How does an antibody grip a surface that is partly acidic and partly greasy? Carboxylates need polar partners to make up for the water they lose, while the hydrophobic side chains next to them need close-fitting cover. That was the problem posed by a site on a response regulator from Pedobacter, of which we may be seeing a single domain.

The target sequence: MKKNIYVVEDNDDIRELVHYLLESEGYEVEAFANVSDFEQKFELIKPDALVLDIMLPDGNGMDLCNKIKANASTENMPILLMSANTNALYINKKSTANDFISKPFDIDEFVQKVAKILA

The starting antibody Fv, with each chain numbered sequentially: VH: EVQLQQSGAELVKPGASVKLSCTASGFGVELFHFHWVKQRPEKGLEWIGRIALLIGRTKYDPKFQDKATITADTSSNTAYLQLSSLTSEDTAVYYCAGSLFGTIEYWGQGTTLTVSS VL: DIQMTQSPASLSASVGETVTITCRASGNVGFSVAWYQQKQGKSPQLLVYNADFLADGVPSRFSGSGSGTQYSLKINSLQPEDFGSYYCQHSLYSIRTFGGGTKLEIK

Structure prediction before any mutation:
């Protein structure tokens, strides 16, 4: 059975790459450039996991992650945060996400972290 | 290490077409976006367009959409720039460049194109 | 499409001085700005990515800053090897533009 992943990433080239990498691993993928479009779909249909960029044009992915984890119906949603620049320790301390990755990232590490949060 | 190697200098007549090439080597280059950049002596860098190597999708600056055609051969990690209906305005150095995470990080050595009657 | 307005177009400075080059984007590019150095007769080289990260091997006298539509490259204590041309470029959207460039010349 195919797992469904939503991706929220505002950079066109990074969003295309992440979409391709996850599809190549056999996931069904839906990618969004902003929080508004993501939330409209998420309200209707929940994925098996989320990959969220922290810096988004209409919101903060860390705040979005914390909001989703605080809601009892979605508290177990696996979430991987992506950041363009990071102190990984700071993000892990401030975030309720299942895991985190810094951009630019190792492609194999990215795929492994996504698989891990879905396990 | 990633390297981008471009084809040699070209001297062509007005009205002709030319096809420039750029071959990438190194880890991860099969996922690169290849960009083409024009530089005339009196002007700065002008982005022409790019191709996502493995996916085959292209994007162009509207200024170049009727002048340039970008293609790729995934089996050889090679991108191509074809320029048509050449004029003296096409005389420039043409760079290929590579990006993986949005940022162009790798540059070829440049190919000089001279369009002269 | 996003336009990058770079200033100044040319700049003369002495070794040891500090200079700042700016780029204004015509729309929000969300930190996705890079700075390139091009020495005479050479290919461009990446200096700064994502507005304020230095590329590998770039001296700490270079720094980038900015957000939204306003970005700057600062060069502290200029060295002889810093003279050349500098370009900004945004990378948020698939269609890219470079700034018009800044030629940095020794005074």
């Amino acid at each position: 059975m195919k797992k469904n992943i939503y991706v929220v990433e505002d950079n066109d080239d990074i969003r295309e790459l992440v979409h391709y990498l996850l599809e190549s691993e056999g996931y069904e993928v839906e990618a969004f450039a902003n929080v508004s479009d993501f939330e409209q779909k998420f309200e209707l249909i929940k994925p098996d996991a989320l990959v969220l960029d922290i810096m988004l044009p209409d919101g903060n992915g860390m705040d979005l992650c914390n909001k989703i984890k605080a809601n009892a119906s979605t508290e177990n949603m696996p979430i991987l945060l992506m950041s363009a620049n990071t102190n990984a320790l700071y993000i892990n301390k401030k975030s309720t996400a299942n895991d985190f990755i810094s951009k630019p990232f190792d492609i194999d590490e990215f795929v492994q972290k996504v698989a891990k949060i879905l396990a | 290490e990633v390297q981008l190697q471009q084809s040699g200098a070209e001297l062509v007549k007005p009205g002709a077409s030319v096809k420039l090439s750029c071959t990438a080597s190194g880890f991860g280059v099969e996922l690169f976006h290849f960009h083409w950049v024009k530089q005339r002596p009196e002007k700065g860098l002008e982005w022409i367009g790019r191709i996502a190597l493995l996916i085959g999708r292209t994007k162009y600056d509207p200024k170049f959409q009727d002048k340039a055609t970008i293609t790729a051969d995934t089996s050889s990690n090679t991108a191509y720039l074809q320029l048509s209906s050449l004029t003296s305005e096409d005389t420039a150095v043409y760079y290929c460049a590579g990006s993986l995470f949005g940022t162009i990080e790798y540059w070829g050595q440049g190919t000089t194109l001279t369009v002269s009657s | 499409d996003i336009q990058m307005t770079q200033s100044p177009a040319s700049l003369s400075a002495s070794v040891g001085e500090t200079v700042t080059i700016t780029c204004r984007a015509s729309g929000n590019v969300g930190f996705s700005v890079a700075w390139y150095q091009q020495k005479q007769g050479k290919s461009p080289q990446l200096l700064v990515y994502n507005a304020d990260f230095l590329a590998d091997g770039v001296p700490s006298r270079f720094s980038g800053s900015g957000s939204g539509t306003q970005y700057s490259l600062k060069i502290n204590s200029l060295q002889p090897e810093d003279f050349g041309s500098y370009y900004c470029q945004h990378s948020l959207y698939s269609i890219r533009t470079f700034g018009g460039g800044t030629k940095l010349e020794i005074k």

Every structure and every change in binding here came from a computational model, and none was observed in an experiment. Each variant was built on the best design so far, which I'll call the incumbent.

## Light F53W and S94D

We began with two replacements together, light F53W and S94D. F53, in CDR-L2, had rested against target A84. S94, in CDR-L3, had made two hydrogen bonds to target D12, one through the backbone.

For this pair, the model expected binding to fall sharply, and it could not place the variant with confidence. An aspartate beside D12 might have been repelled, or tryptophan might have been too bulky, but the two effects could not be separated. The starting design stayed.

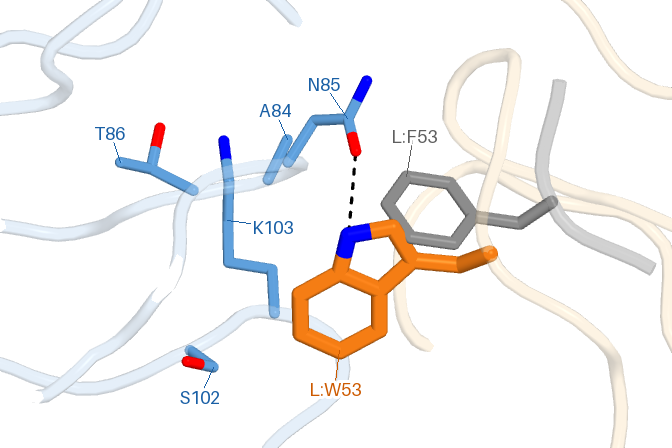
Light F53W near target A84, N85, T86, S102 and K103, with the old side chain gray, the new one orange and the target's residues blue. In every panel, a dashed line is a polar contact in that particular model; a bond that most other predictions lack is treated as absent in the text.

## Light Y93D

Light Y93D changed a CDR-L3 tyrosine that had only grazed target D12.

The variant's predicted binding fell far short of the incumbent's, and it was dropped. With no reliable pose to inspect, I can only infer that a negative charge was unwelcome so near the target's aspartates.

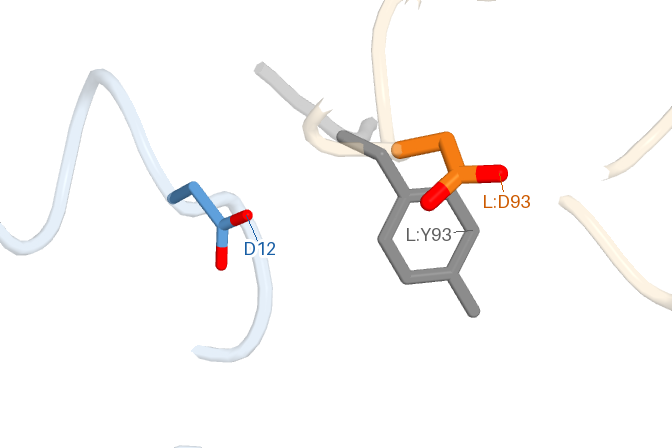
Light Y93D beside target D12.

## Light S91L

In the same loop came light S91L. The serine had formed a backbone hydrogen bond with target N11.

Engineered into the incumbent, leucine loosened predicted binding greatly and was discarded. The model found no convincing docked structure. A backbone bond can survive a side-chain swap in principle, so perhaps the larger residue pushed the loop out of position.

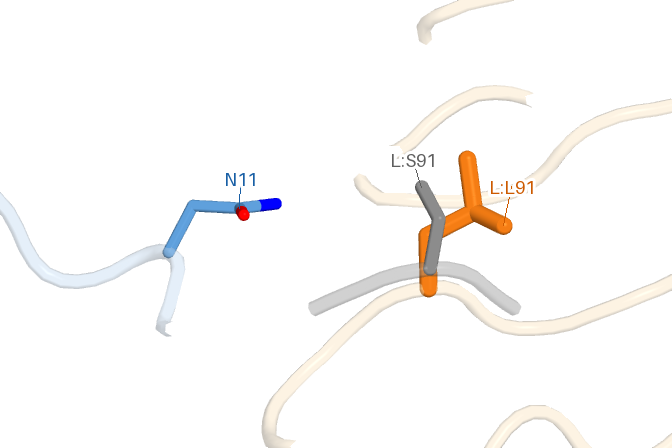
Light S91L near target N11, with the variant laid onto the earlier design's pose.

## Light L92I

Light L92I exchanged one isomer for another. L92 had packed against target D10 and N11, and its backbone had hydrogen-bonded to that of D12.

Introduced into this binder, isoleucine severely impaired modelled binding, so leucine remained. The pose was again uncertain. Isoleucine branches right next to the main chain, which may have disturbed the backbone pairing.

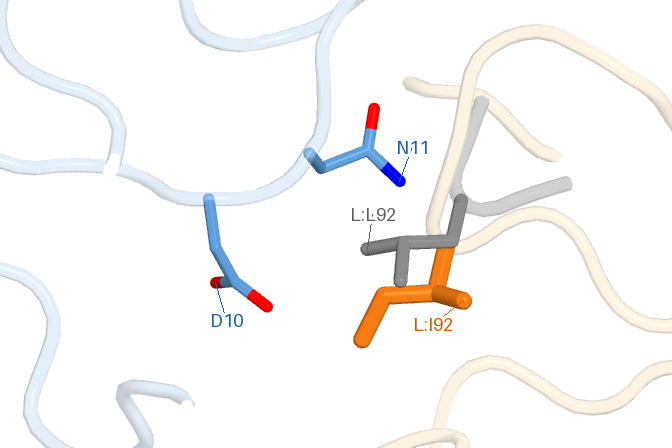
Light L92I beside target D10 and N11.

## Light D52G

Light D52G removed a CDR-L2 side chain that had no persistent contact with the target.

Here's what it did: it raised predicted affinity, and the variant became the incumbent. Glycine made no steady contact either, so the contacts did not explain the gain. Shedding a negative charge may have suited an acidic target, or glycine may have eased the loop's conformation.

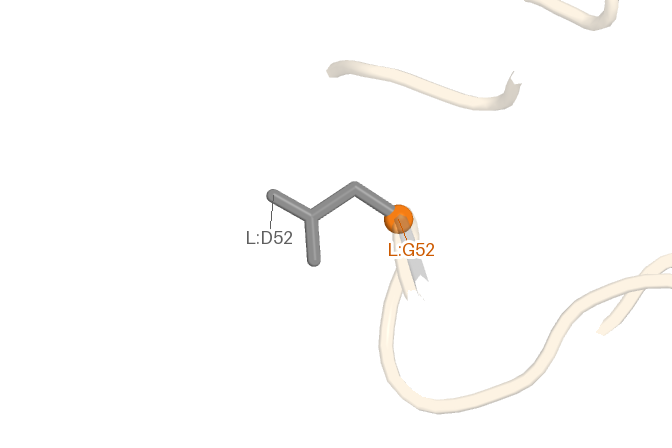
Light D52G, with the earlier binder superposed on the variant's pose and no target residue close enough to draw.

## Heavy L54M and L100R

On the other chain, heavy L54M was paired with L100R. L54, in CDR-H2, had lain against target Y20, while L100, in CDR-H3, had just brushed target L17.

The model expected binding to hold about level, and neither replacement was kept. Methionine still covered Y20, and arginine hardly reached L17. Plausibly, one flexible hydrophobe stood in for another while the new charge found no partner.

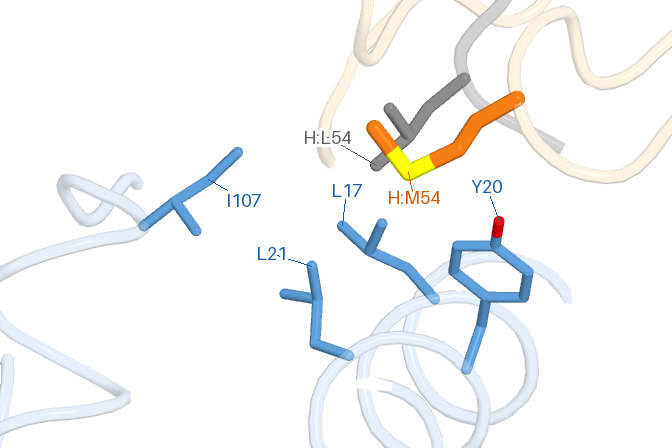
Heavy L54M among target L17, Y20, L21 and I107.

## Heavy L100G

Heavy L100G stripped away that same leucine side chain, with its glancing touch on target L17.

This variant's computed binding roughly matched the incumbent's, which stayed in place. Glycine had no lasting contact with the target, suggesting that the leucine had contributed little.

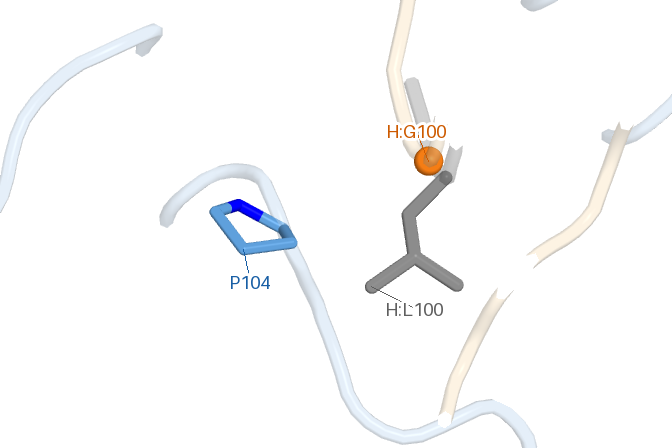
Heavy L100G near target P104.

## Light S94G

Next was light S94G. In the current incumbent, S94 had a backbone hydrogen bond to target D12 and another hydrogen bond to target D13.

Built into the incumbent, glycine weakened predicted binding drastically and was rejected. It barely met D12, and light L92 lost both its packing on target D10 and N11 and its backbone bond to D12. Heavy K59 gained a salt bridge to D12 and light Y93 settled against D10, evidently without compensating. Serine seemed to help hold the whole loop in register.

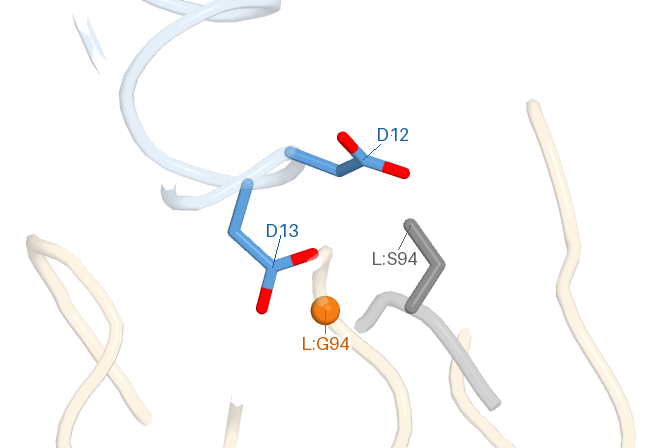
Light S94G beside target D12 and D13.

## Heavy G28L and R57T

Heavy G28L and R57T arrived together. G28, in CDR-H1, had made no regular contact, whereas R57, in CDR-H2, had formed a salt bridge with target E16.

In combination they improved modelled binding, and both were carried forward. L28 reached target P104 and D106, and T57 both hydrogen-bonded to E16 and packed against it, although light L92 lost its packing on target N11. Added burial may have helped, and heavy R50 was still there to balance E16's charge. Neither replacement could be credited alone.

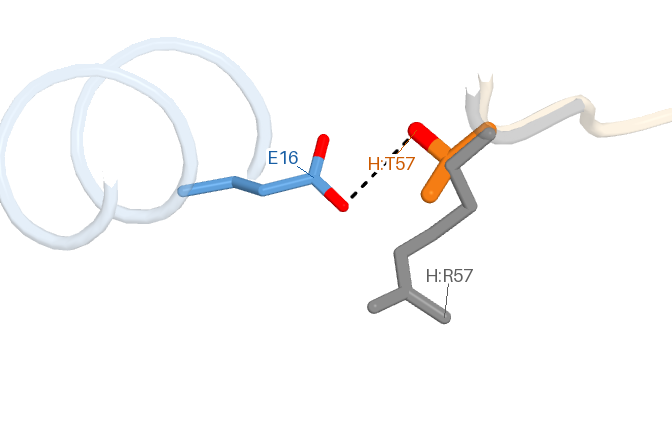
Heavy R57T beside target E16.

## Light S32N

Light S32N lengthened a CDR-L1 residue that had skimmed target N11.

What did that do? It left predicted affinity about the same, so serine stayed. Asparagine hydrogen-bonded to target D10 and N11, and light Y93 packed on target D12, but heavy L31 came away from target L17. The gains and the loss may have cancelled, and exposed hydrogen bonds often do little more than replace bonds to water.

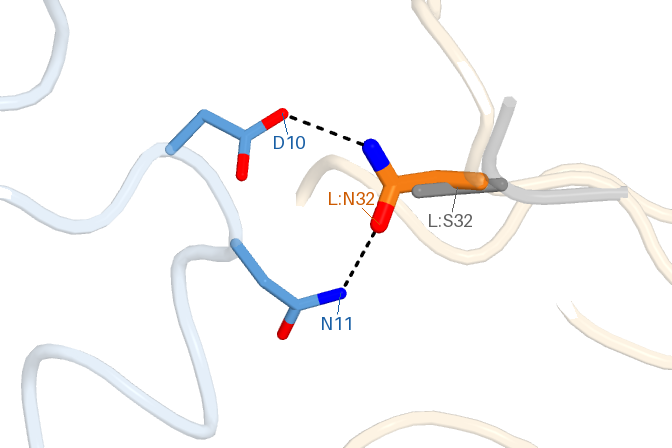
Light S32N near target D10 and N11.

## Heavy I55L

Heavy I55L was another exchange of isomers, at a CDR-H2 residue that had leaned on target E16 and Y20.

The model expected little change in binding, and isoleucine was retained. Leucine touched the same two residues. Unlike light position 92, this spot apparently accepted either branching pattern.

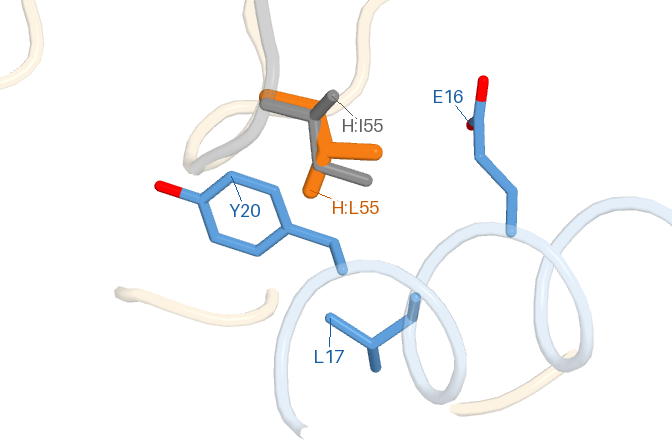
Heavy I55L near target E16, L17 and Y20.

## Light S94P

Light S94P revisited the serine that was hydrogen-bonded to target D12 and D13.

The variant underperformed the incumbent in predicted binding and was set aside. Proline packed against D12 but made neither hydrogen bond. It has no backbone NH and no hydroxyl, so it probably had nothing to offer those carboxylates.

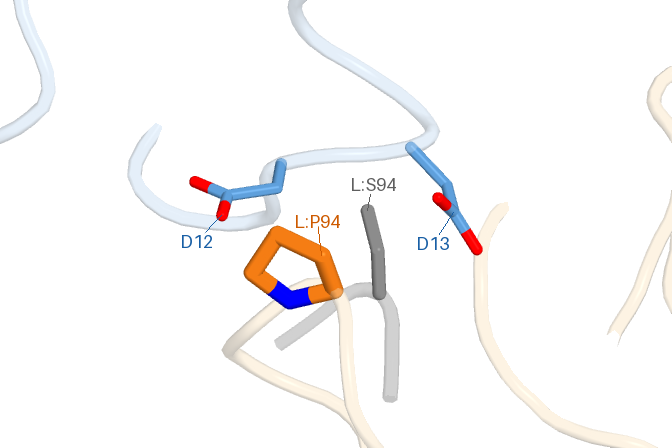
Light S94P beside target D12 and D13.

## Heavy H33K and L100V

Heavy H33K came with L100V. H33, in CDR-H1, had packed against target D13, and L100 by now lightly touched target P104.

Added to the incumbent, the pair loosened computed binding and was not adopted. Lysine lay against D13 without forming a salt bridge, and valine remained marginal at P104. Since position 100 had tolerated glycine, I suspect the cost of partly burying lysine's charge, though this variant did not isolate it.

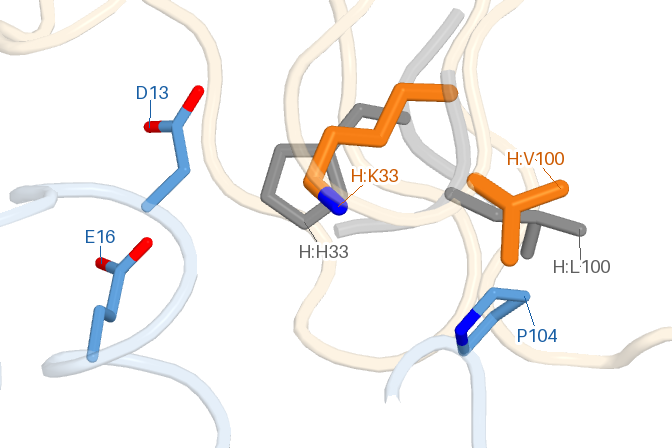
Heavy H33K and L100V near target D13, E16 and P104.

## Heavy H33F

Heavy H33F put a different aromatic ring in place of the histidine lying against target D13.

When introduced, it improved predicted binding and produced a new incumbent. Phenylalanine kept the D13 contact and also reached target L17. The position seemed to reward nonpolar packing, even beside an acid.

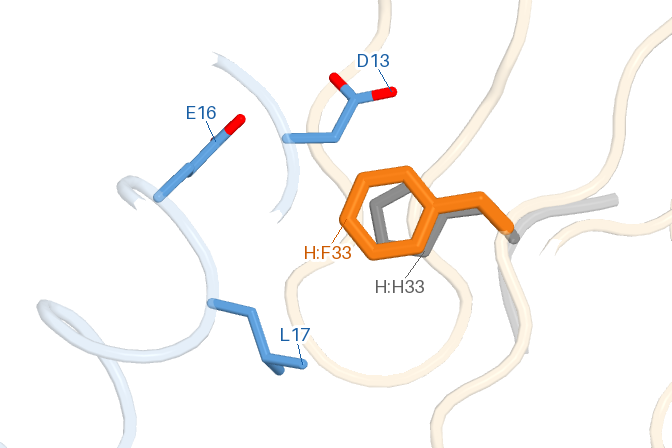
Heavy H33F near target D13, E16 and L17.

## What the target wants

That variant was the best overall, carrying light D52G and heavy G28L, R57T and H33F. Its predicted binding was far better than that of the starting design, and its interface was modelled with confidence.

The final sequence: VH: EVQLQQSGAELVKPGASVKLSCTASGFLVELFFFHWVKQRPEKGLEWIGRIALLIGTTKYDPKFQDKATITADTSSNTAYLQLSSLTSEDTAVYYCAGSLFGTIEYWGQGTTLTVSS VL: DIQMTQSPASLSASVGETVTITCRASGNVGFSVAWYQQKQGKSPQLLVYNAGFLADGVPSRFSGSGSGTQYSLKINSLQPEDFGSYYCQHSLYSIRTFGGGTKLEIK

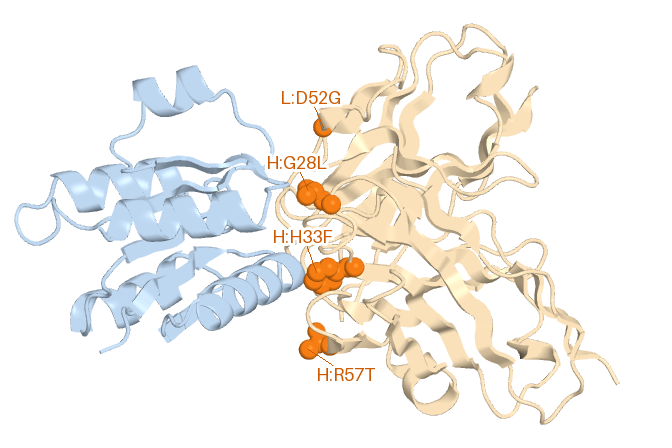
The whole final complex, with the target pale blue, the binder pale orange and the side chains that differ from the start as orange spheres.

On the hydrophobic side, the predictions favored nonpolar cover. Heavy F101 lay across target I14, L17, K103, P104 and F105. Heavy L31 and F33 shared L17, heavy L28 met P104, and aliphatic residues at heavy 54 and 55 covered Y20. Light F31 and F53 added aromatic contacts with target M55 and N85. F101 and both phenylalanine-bordered edges were less well explored, so their roles rested mainly on the modelled contacts.

On the acidic side, the favored design offered well-placed arginines, heavy R50 to target D13 and E16 and light R96 to D13, with neutral heavy T57 also bonding to E16. Above all, the predictions favored leaving CDR-L3 intact against target D10 to D12: small serines at 91 and 94, leucine at 92 and tyrosine at 93, secured largely by backbone hydrogen bonds.

They argued against acidic residues in that loop, extra bulk at light 91, branching next to the backbone at light 92, and glycine or proline at light 94. Lysine at heavy 33 was suspect too. At this site, a new charge or hydrogen bond was no guarantee of better predicted binding.